Client: My target is dephospho-CoA kinase from a Lentisphaerota bacterium: MEHGICLTQANFRIWVDQDRHQFGRYPVIAIAVTGGIACGKSLVGRILAENGFEVCEADDLAHGLLEPGLPVYRRVVDCFGQRILDRDGRINRRRLAKLVFSKPSEREKLNRIVHPPVKKAWKEWLRRTERSGKPRAVVVPLLYEAGAGSGWDAVICVAASEKSQMRRLRERGLSEVEARQRLRAQMSVQEKMRLADYVIMNDGNMDVLVEQVMRVKRRMLEA

My starting minibinder is: MSDFTDKEAKEFAIFLIDFADKNGFELEVAPSKDASEEEKKIGKEYYKLTGNIKDFIPILRRKK

The two are predicted to dock like this:
Amino acid sequence: MEHGICLTQANFRIWVDQDRHQFGRYPVIAIAVTGGIACGKSLVGRILAENGFEVCEADDLAHGLLEPGLPVYRRVVDCFGQRILDRDGRINRRRLAKLVFSKPSEREKLNRIVHPPVKKAWKEWLRRTERSGKPRAVVVPLLYEAGAGSGWDAVICVAASEKSQMRRLRERGLSEVEARQRLRAQMSVQEKMRLADYVIMNDGNMDVLVEQVMRVKRRMLEA
Amino acid sequence: MSDFTDKEAKEFAIFLIDFADKNGFELEVAPSKDASEEEKKIGKEYYKLTGNIKDFIPILRRKK
């Protein structure tokens, strides 16, 4: 009795996905870009977009789902109350962040509401953009925290020293206390680095970062 | 950007080398466009010795 599937049998079972190519389209690379807060994930995303990628920001998807009157908006307001709203009924992201970010249980409630519909949204975006033939990247700050670390052709972690993260957060107007609380609210940068396929250490200048991204792009395409 | 002391830069380089070795990564270090001609020829060994982030382009790539 053979319980194991030999490589030949495994190759035959891979065929099922190949039937989805009846229109003659090749599989198109889909990668995730994650990393620590203030490490430069969005900047890496922009560099990729300027260099042949279709790029989607999970935070932009989340922002759109939170427009007044939409289902995710209503669930968040029901959960946290009208105190999180501006006077025109929009969710005040800064106020919501303050409410949840010092209280792990409140962060978990928010994440349970927001992560599933955001994940659904980027999966649909990947389906739509496959037709372009261009490689795709989704920028997902909480990739691993949301349990979404698998299923990519590659994962890039954008990392930086704590010194660089603190400097950048302070430049954004956060106090030292607020910045440290933000760092503690997610998985450590080192753990994200350990789980990724590529790590970009973003402690240098813009020219260094562009070169790092271009080198990673080349390595991914060689694979 | 350049807020690392020489000591901090060396400690950071040692951290990256150790992290790569322990976690199955290759540390790729190439000279930046601003690197001297000597630095361009020495590459990874110069980074190990100096930890100069400005002159080098560290990435980690998971070994297959």
């Amino acid at each position: 009795m053979e319980h194991g599937i030999c490589l030949t049998q495994a190759n035959f079972r891979i065929w099922v996905d190949q039937d989805r190519h009846q229109f003659g389209r090749y599989p198109v690379i889909a990668i995730a870009v994650t990393g620590g807060i203030a490490c430069g994930k969005s900047l890496v995303g922009r560099i990729l977009a300027e260099n042949g990628f279709e790029v989607c920001e999970a935070d932009d998807l989340a922002h759109g789902l939170l427009e007044p009157g939409l289902p995710v908006y209503r669930r968040v307001v029901d959960c946290f109350g009208q105190r999180i709203l501006d006077r025109d009924g929009r969710i005040n992201r800064r106020r919501l962040a303050k409410l949840v970010f010092s209280k792990p249980s409140e962060r978990e409630k928010l994440n349970r509401i927001v992560h599933p519909p955001v994940k659904k949204a980027w999966k649909e975006w990947l389906r739509r953009t496959e037709r372009s033939g261009k490689p795709r990247a989704v920028v997902v700050p909480l990739l691993y925290e949301a349990g979404a670390g698998s299923g990519w052709d590659a994962v890039i972690c954008v990392a930086a020293s704590e010194k660089s993260q603190m400097r950048r957060l302070r430049e954004r107007g956060l106090s030292e206390v607020e910045a440290r609380q933000r760092l503690r609210a997610q998985m450590s940068v080192q753990e994200k680095m350990r789980l990724a396929d590529y790590v970009i250490m973003n402690d240098g200048n813009m020219d260094v970062l562009v070169e790092q991204v271009m080198r990673v792009k080349r390595r991914m395409l060689e694979a | 950007m350049s807020d690392f002391t020489d000591k901090e830069a060396k400690e950071f380089a040692i951290f990256l080398i150790d992290f790569a070795d322990k976690n199955g990564f290759e540390l790729e270090v190439a000279p930046s466009k601003d690197a001297s001609e000597e630095e361009k020829k020495i590459g990874k060994e110069y980074y190990k010795l100096t930890g100069n982030i400005k002159d080098f382009i560290p990435i980690l790539r998971r070994k297959k």

Where does it sit?

Consultant: Its second strand pairs with the target strand running from Tyr198 to Met201, while its helix and opening loop reach Ser161, Lys163 and Arg194. Residues numbered above 64 always belong to the target, and all mutations are in the binder. Every structure and binding outcome here is computed, not measured.

Client: Round one takes leucine 60 to tyrosine and arginine 62 to glutamine. Leu60 pairs with Val199; Arg62 pairs with Asp197 and hydrogen-bonds to the Arg194 and Ala196 backbone.

Consultant: The calculation strongly disfavors this and finds no reliable pose. Both mutations may disturb the strand pairing.

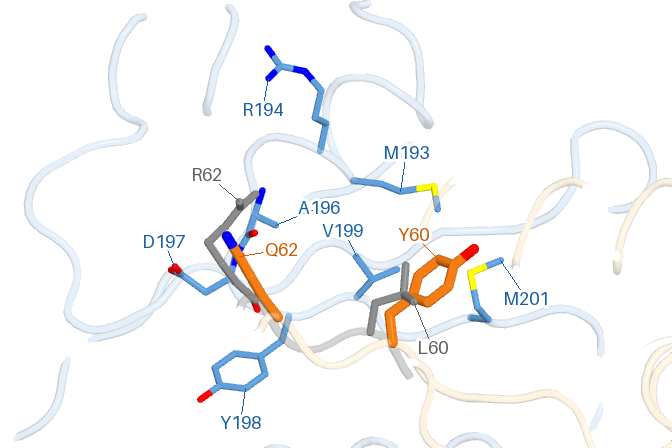
Leucine 60 to tyrosine and arginine 62 to glutamine near Asp197 and Val199, with old side chains gray, new ones orange and target residues blue. Only one of the repeated predictions is pictured each time, with dashes for its possible hydrogen bonds; the text follows the consensus of the predictions, so the two can differ.

Client: What about phenylalanine 25 to valine, isoleucine 59 to asparagine and arginine 61 to phenylalanine? Phe25 touches Val199; Ile59 touches Gln212, Arg215 and Val216; Arg61 touches Tyr198 and Arg219.

Consultant: That scores far below the start, with no dependable placement. Shrinking one hydrophobic contact and making another polar may be responsible.

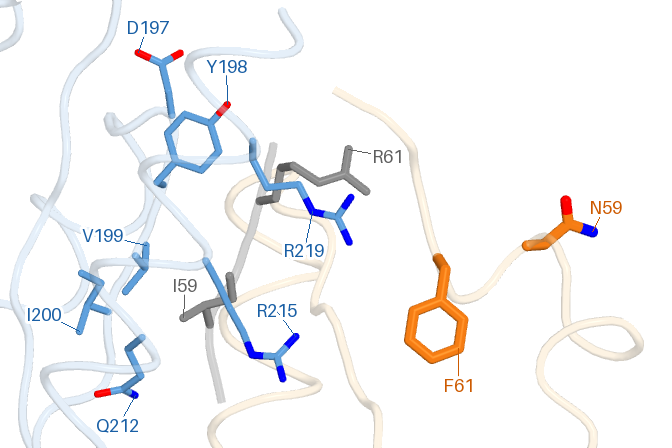
Isoleucine 59 to asparagine and arginine 61 to phenylalanine, overlaid on the earlier pose near Tyr198 and Gln212.

Client: And lysine 54 to alanine with proline 58 to leucine? Lys54 grazes Val208, and Pro58's backbone bonds to Gln212.

Consultant: The predicted effect is positive, making this the current lead. Leu58 keeps that bond and adds backbone pairing and packing with Met201, while Ala54 makes only glancing contacts. Proline lacks an amide hydrogen, so replacing it plausibly extends the strand pairing.

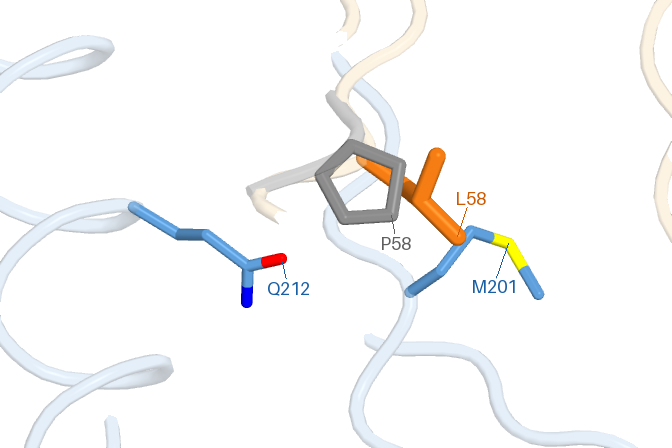
Proline 58 to leucine beside Met201 and Gln212.

Client: Next, glutamate 8 to glutamine and glutamate 28 to methionine? Glu8 forms a salt bridge with Lys163, Glu28 with Arg215 and Arg219.

Consultant: This scores below the current lead. The pose shifts, Gln8 only brushes Lys163, and Met28 meets the target's Trp15. These basic patches probably prefer acidic partners.

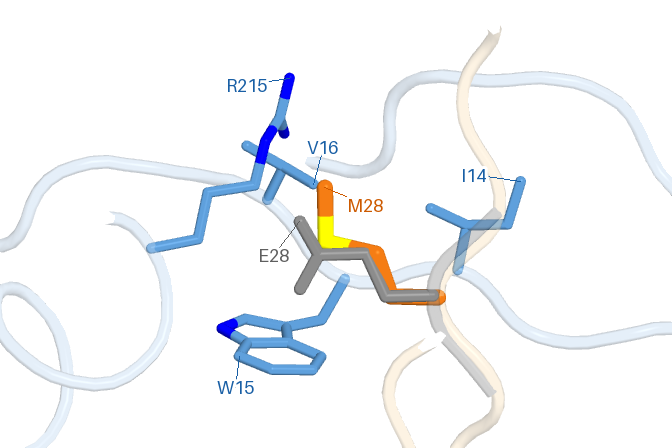
Glutamate 28 to methionine near the target's Trp15 and Arg215, with the old binder overlaid on the new pose.

Client: How about phenylalanine 12 to histidine, leucine 16 to phenylalanine and arginine 62 to lysine? Phe12 covers Ser161, Met201 and Asp203, Leu16 touches Met201, and Arg62 grips the backbone around Ala196.

Consultant: The predicted effect is strongly negative. Phe16 adds Met193, but His12 trades its packing for a hydrogen bond to Asp203, and Lys62 loses Ala196. The new contacts apparently cannot repay those losses.

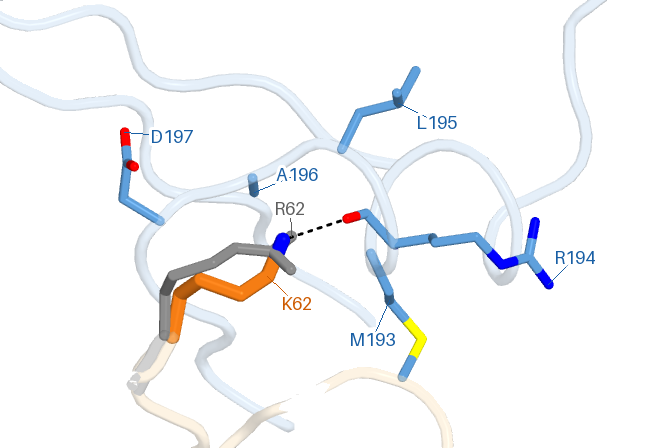
Arginine 62 to lysine beside Arg194, Ala196 and Asp197.

Client: Suppose arginine 62 to lysine comes with glutamate 28 to isoleucine and leucine 60 to alanine? Those positions hold Asp197, the Arg215 and Arg219 pair, and Val199, respectively.

Consultant: It is heavily disfavored. The binder moves: Ile59 now pairs with Val199, Ala60 meets Tyr198, Lys62 loses steady contact and Ile28 hardly reaches Arg219. Weakening several anchors seems to let the strand slip.

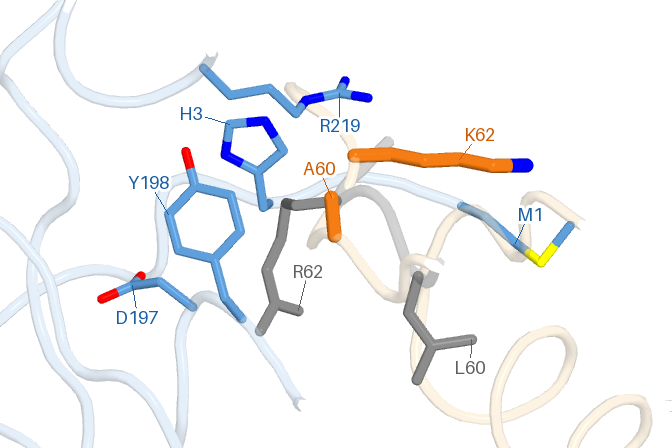
Arginine 62 to lysine and leucine 60 to alanine near Asp197 and Tyr198, with the old binder overlaid on the new pose.

Client: What of glutamate 28 to aspartate, aspartate 34 to asparagine and aspartate 55 to serine? Only Glu28 has steady partners, Arg215 and Arg219.

Consultant: The calculation favors these, and all three carry forward. Asp28 packs and forms a salt bridge with Arg215, Asn34 skims Asn205 and Val208, and Ser55 stays clear. The binder's Lys33 also gains a backbone bond to Glu211. Shedding negative charge near that acidic region may help, though no mutation is isolated.

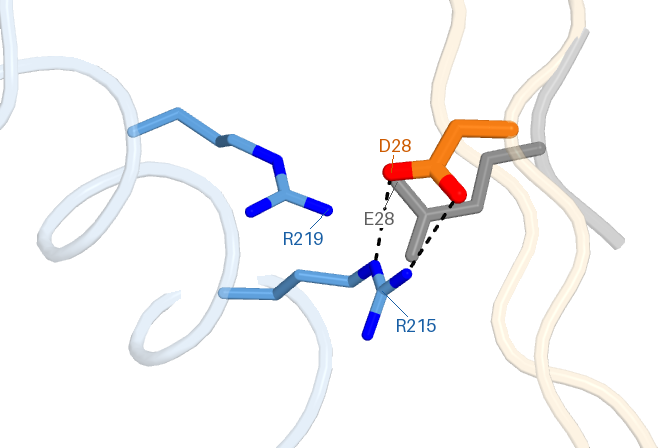
Glutamate 28 to aspartate beside Arg215 and Arg219.

Client: Then phenylalanine 15 to arginine and leucine 16 to isoleucine? They rest on Gln190 and Met201, respectively.

Consultant: This scores about level with the current lead, which stays. Ile16 keeps Met201 while Arg15 lets go of Gln190, suggesting that contact contributes little.

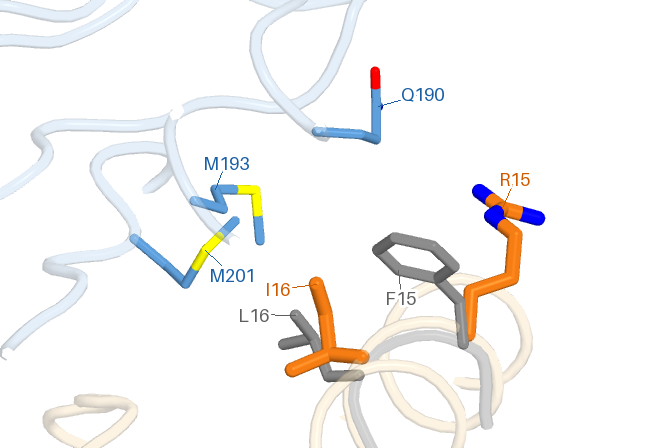
Phenylalanine 15 to arginine and leucine 16 to isoleucine near Gln190 and Met201.

Client: And aspartate 3 to asparagine with phenylalanine 25 to glutamate? Asp3 touches Lys163 and forms a salt bridge with Arg167; Phe25 now covers Met193, Ala196 and Val199.

Consultant: The pair scores far below the current lead, and its pose is uncertain. Charge on a hydrophobic patch is probably costly, as may be neutralizing Asp3.

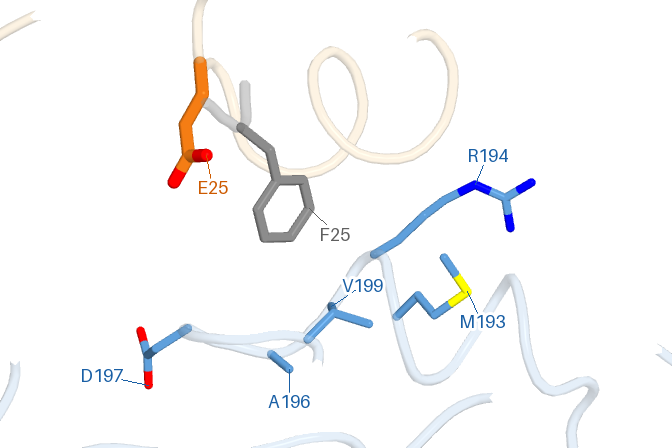
Phenylalanine 25 to glutamate, overlaid on the earlier pose near Met193, Ala196 and Val199.

Client: What about phenylalanine 15 to glutamate, isoleucine 53 to phenylalanine and arginine 62 to lysine? The old residues meet Gln190, Asp203 and the backbone around Ala196, respectively.

Consultant: The predicted effect is negative. Glu15 leaves Gln190, Phe53 keeps Asp203, and Lys62 again misses Ala196. Lysine's single amine may be a poor substitute for arginine's branched group of hydrogen-bond donors.

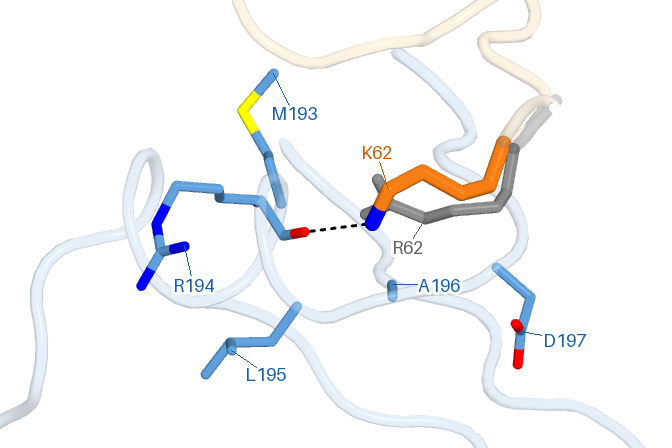
Arginine 62 to lysine near Arg194, Ala196 and Asp197.

Client: Now methionine 1 to glutamine, leucine 27 to phenylalanine and arginine 61 to valine? Met1 grazes Arg167, Leu27 has no steady partner, and Arg61 packs against Tyr198 and Arg219, with Arg215 nearby.

Consultant: This scores above the current lead and replaces it. Val61 keeps the packing without the positive charge, while Gln1 and Phe27 make no lasting target contact. The binder's Glu26 gains a salt bridge to Arg219, and its Asn23 a hydrogen bond to Arg194. Relieved repulsion is a likely contributor.

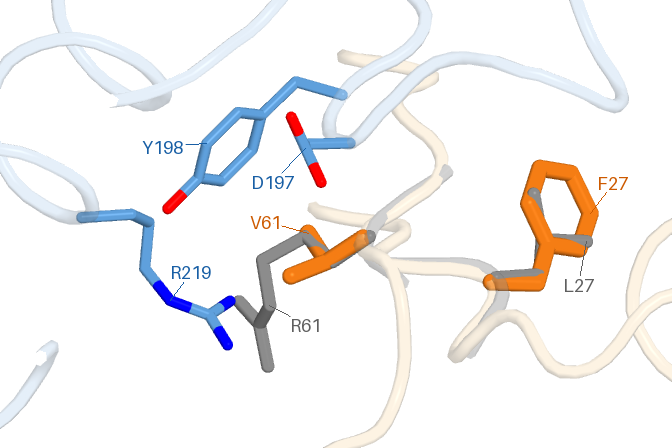
Arginine 61 to valine and leucine 27 to phenylalanine, with Tyr198 and Arg219.

Client: How do phenylalanine 4 to leucine, leucine 58 to alanine and valine 61 to arginine fare? Phe4 touches Ser161 and Lys163, Leu58 holds Met201, and Val61 meets Tyr198 and Arg219.

Consultant: They are disfavored by the calculation. Leu4 keeps its partners, but Ala58 loses Met201, and Arg61 restores the like charge as Glu26's salt bridge disappears. Either could explain the drop.

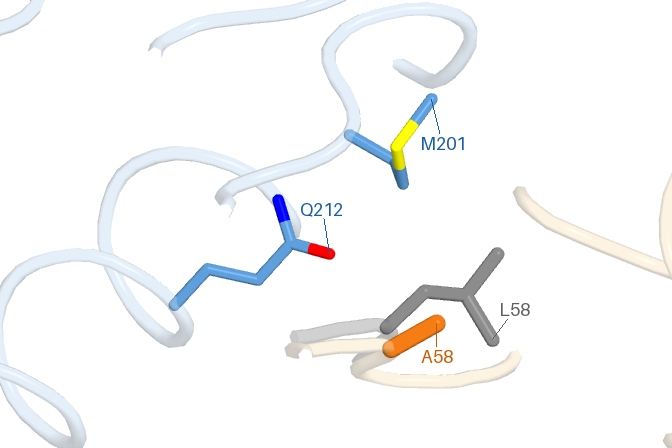
Leucine 58 to alanine beside Met201 and Gln212.

Client: And glutamate 8 to arginine, leucine 58 to methionine and isoleucine 59 to valine? Glu8 pairs with Lys163, Leu58 with Met201, and Ile59 touches Ile200, Gln212, Arg215 and Val216.

Consultant: The predicted effect is sharply negative. Met58 preserves its contacts, but Arg8 faces Lys163 with the same charge, and the smaller Val59 loses Ile200 and Arg215. Repulsion and looser packing probably combine.

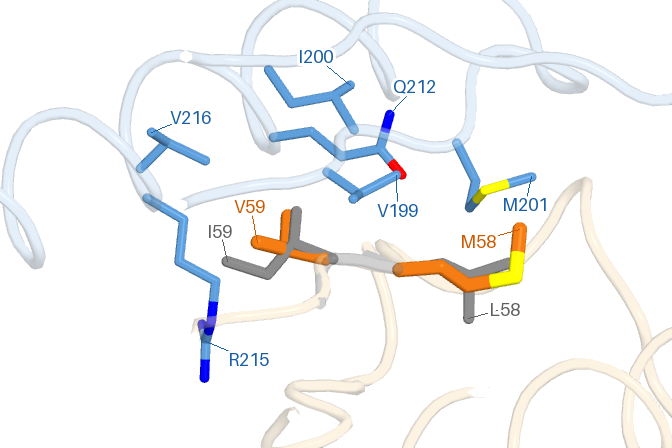
Isoleucine 59 to valine and leucine 58 to methionine near Ile200, Met201 and Val216.

Client: What about lysine 33 to arginine, asparagine 34 to aspartate and leucine 60 to tyrosine? Lys33 holds Glu211, Asn34 brushes Asp207, and Leu60 pairs with Val199.

Consultant: The calculation strongly disfavors them. Arg33 loses Glu211, and Asp34 bonds to Asn205 but sits near the like-charged Asp207. Tyr60 keeps Val199 and adds Met201, while the binder's Phe25 loses Met193. Both designs with Tyr60 fare badly, hinting at crowding, though neither isolates it.

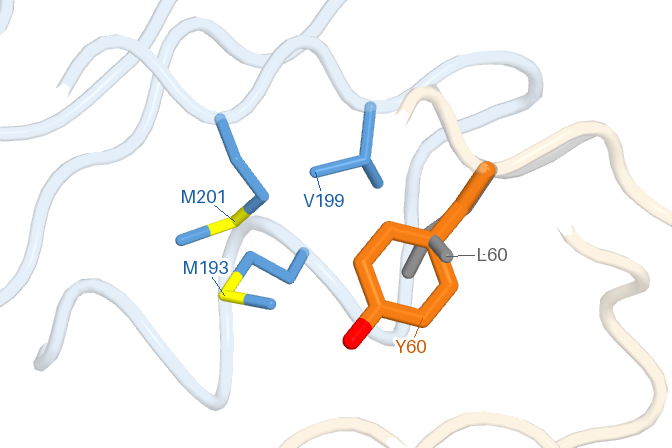
Leucine 60 to tyrosine among Met193, Val199 and Met201.

Client: Next, glutamate 8 to tryptophan, asparagine 23 to histidine and isoleucine 53 to valine? Their present partners are Lys163, Arg194 and Asp203, respectively.

Consultant: This scores below the current lead. Trp8 packs against Ser161 and Lys163 without a salt bridge, His23 touches Arg194 without the hydrogen bond, and Val53 falls out of contact. Bulk seems not to replace those polar interactions.

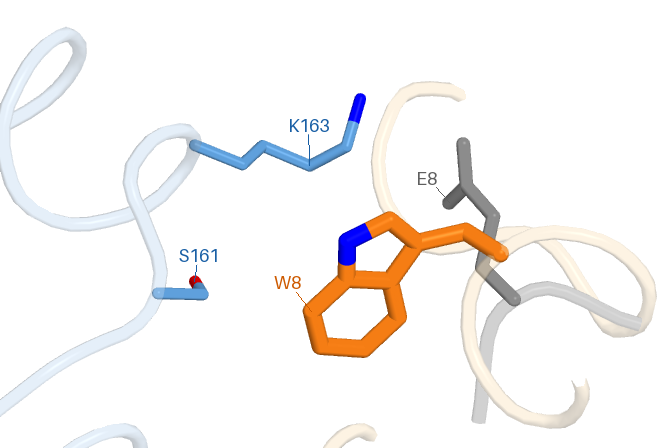
Glutamate 8 to tryptophan beside Ser161 and Lys163.

Client: And phenylalanine 12 to isoleucine with arginine 62 to valine? Phe12 spans Ser161, Met201 and Asp203; Arg62 bonds to Arg194, Ala196 and Asp197.

Consultant: The predicted effect is negative. Ile12 just skims Ser161, and Val62 keeps only Asp197. Both probably lack the necessary reach, and valine's side chain cannot donate hydrogen bonds.

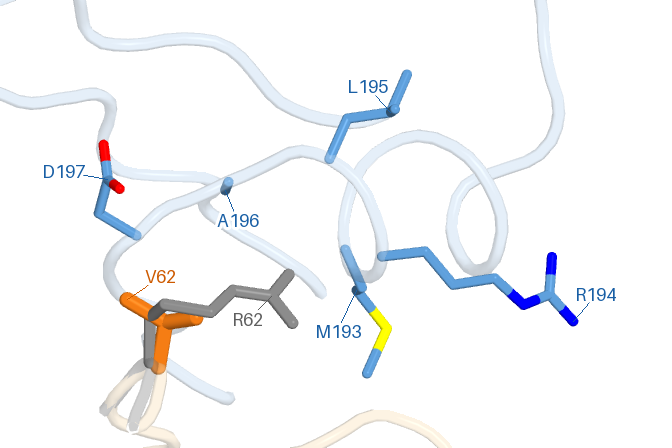
Arginine 62 to valine beside Arg194, Ala196 and Asp197.

Client: What about leucine 58 to asparagine and isoleucine 59 to leucine? Leu58 holds Met201 and Gln212, and Ile59 lies between Ile200 and the helix bearing Val216.

Consultant: They score far below the current lead. Both keep their partners, so the contacts leave this unexplained. Polarity beside Met201, or losing isoleucine's preference for strands, might matter.

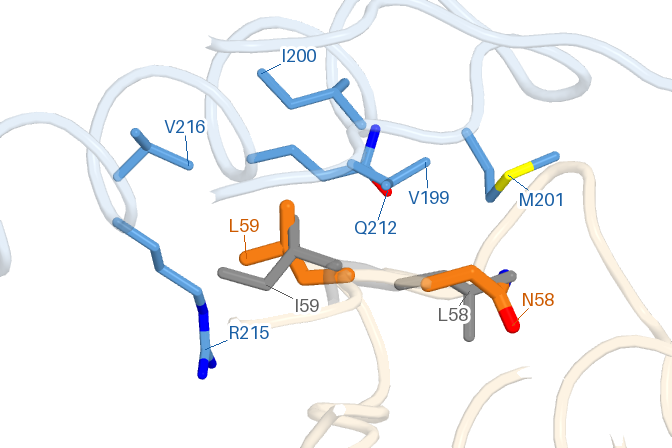
Isoleucine 59 to leucine and leucine 58 to asparagine near Ile200, Met201 and Val216.

Client: Which design comes out best overall?

Consultant: The one combining rounds three, seven and eleven. It scores far above the start, with a confidently predicted interface: QSDFTDKEAKEFAIFLIDFADKNGFEFDVAPSKNASEEEKKIGKEYYKLTGNIASFILILVRKK

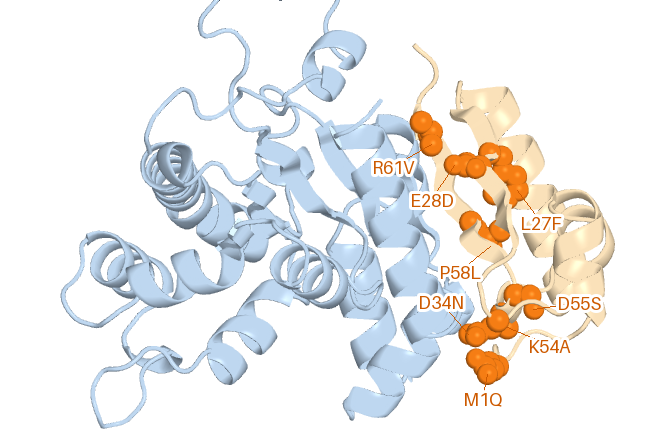
The whole final complex, target pale blue and binder pale orange, with side chains that differ from the start as orange spheres.

Client: So what does this target want from a binder?

Consultant: The predictions favor a strand paired along the target's Asp197, Val199 and Met201. On the binder, that means leucine at 58 and 60, isoleucine at 59, uncharged valine at 61, and arginine at 62 to reach the Arg194 and Ala196 backbone. They also favor phenylalanine at 12 and 25 over the patch around Met193, Val199 and Met201, and acids at 3, 8, 26 and 28 facing Arg167, Lys163, Arg219 and Arg215. Positions 15 and 16 look more tolerant.

Avoid proline at 58, positive charge at 8 or 61, acid at 34, and smaller or polar replacements for the hydrophobic anchors. Since every round combines mutations, each individual preference remains an inference.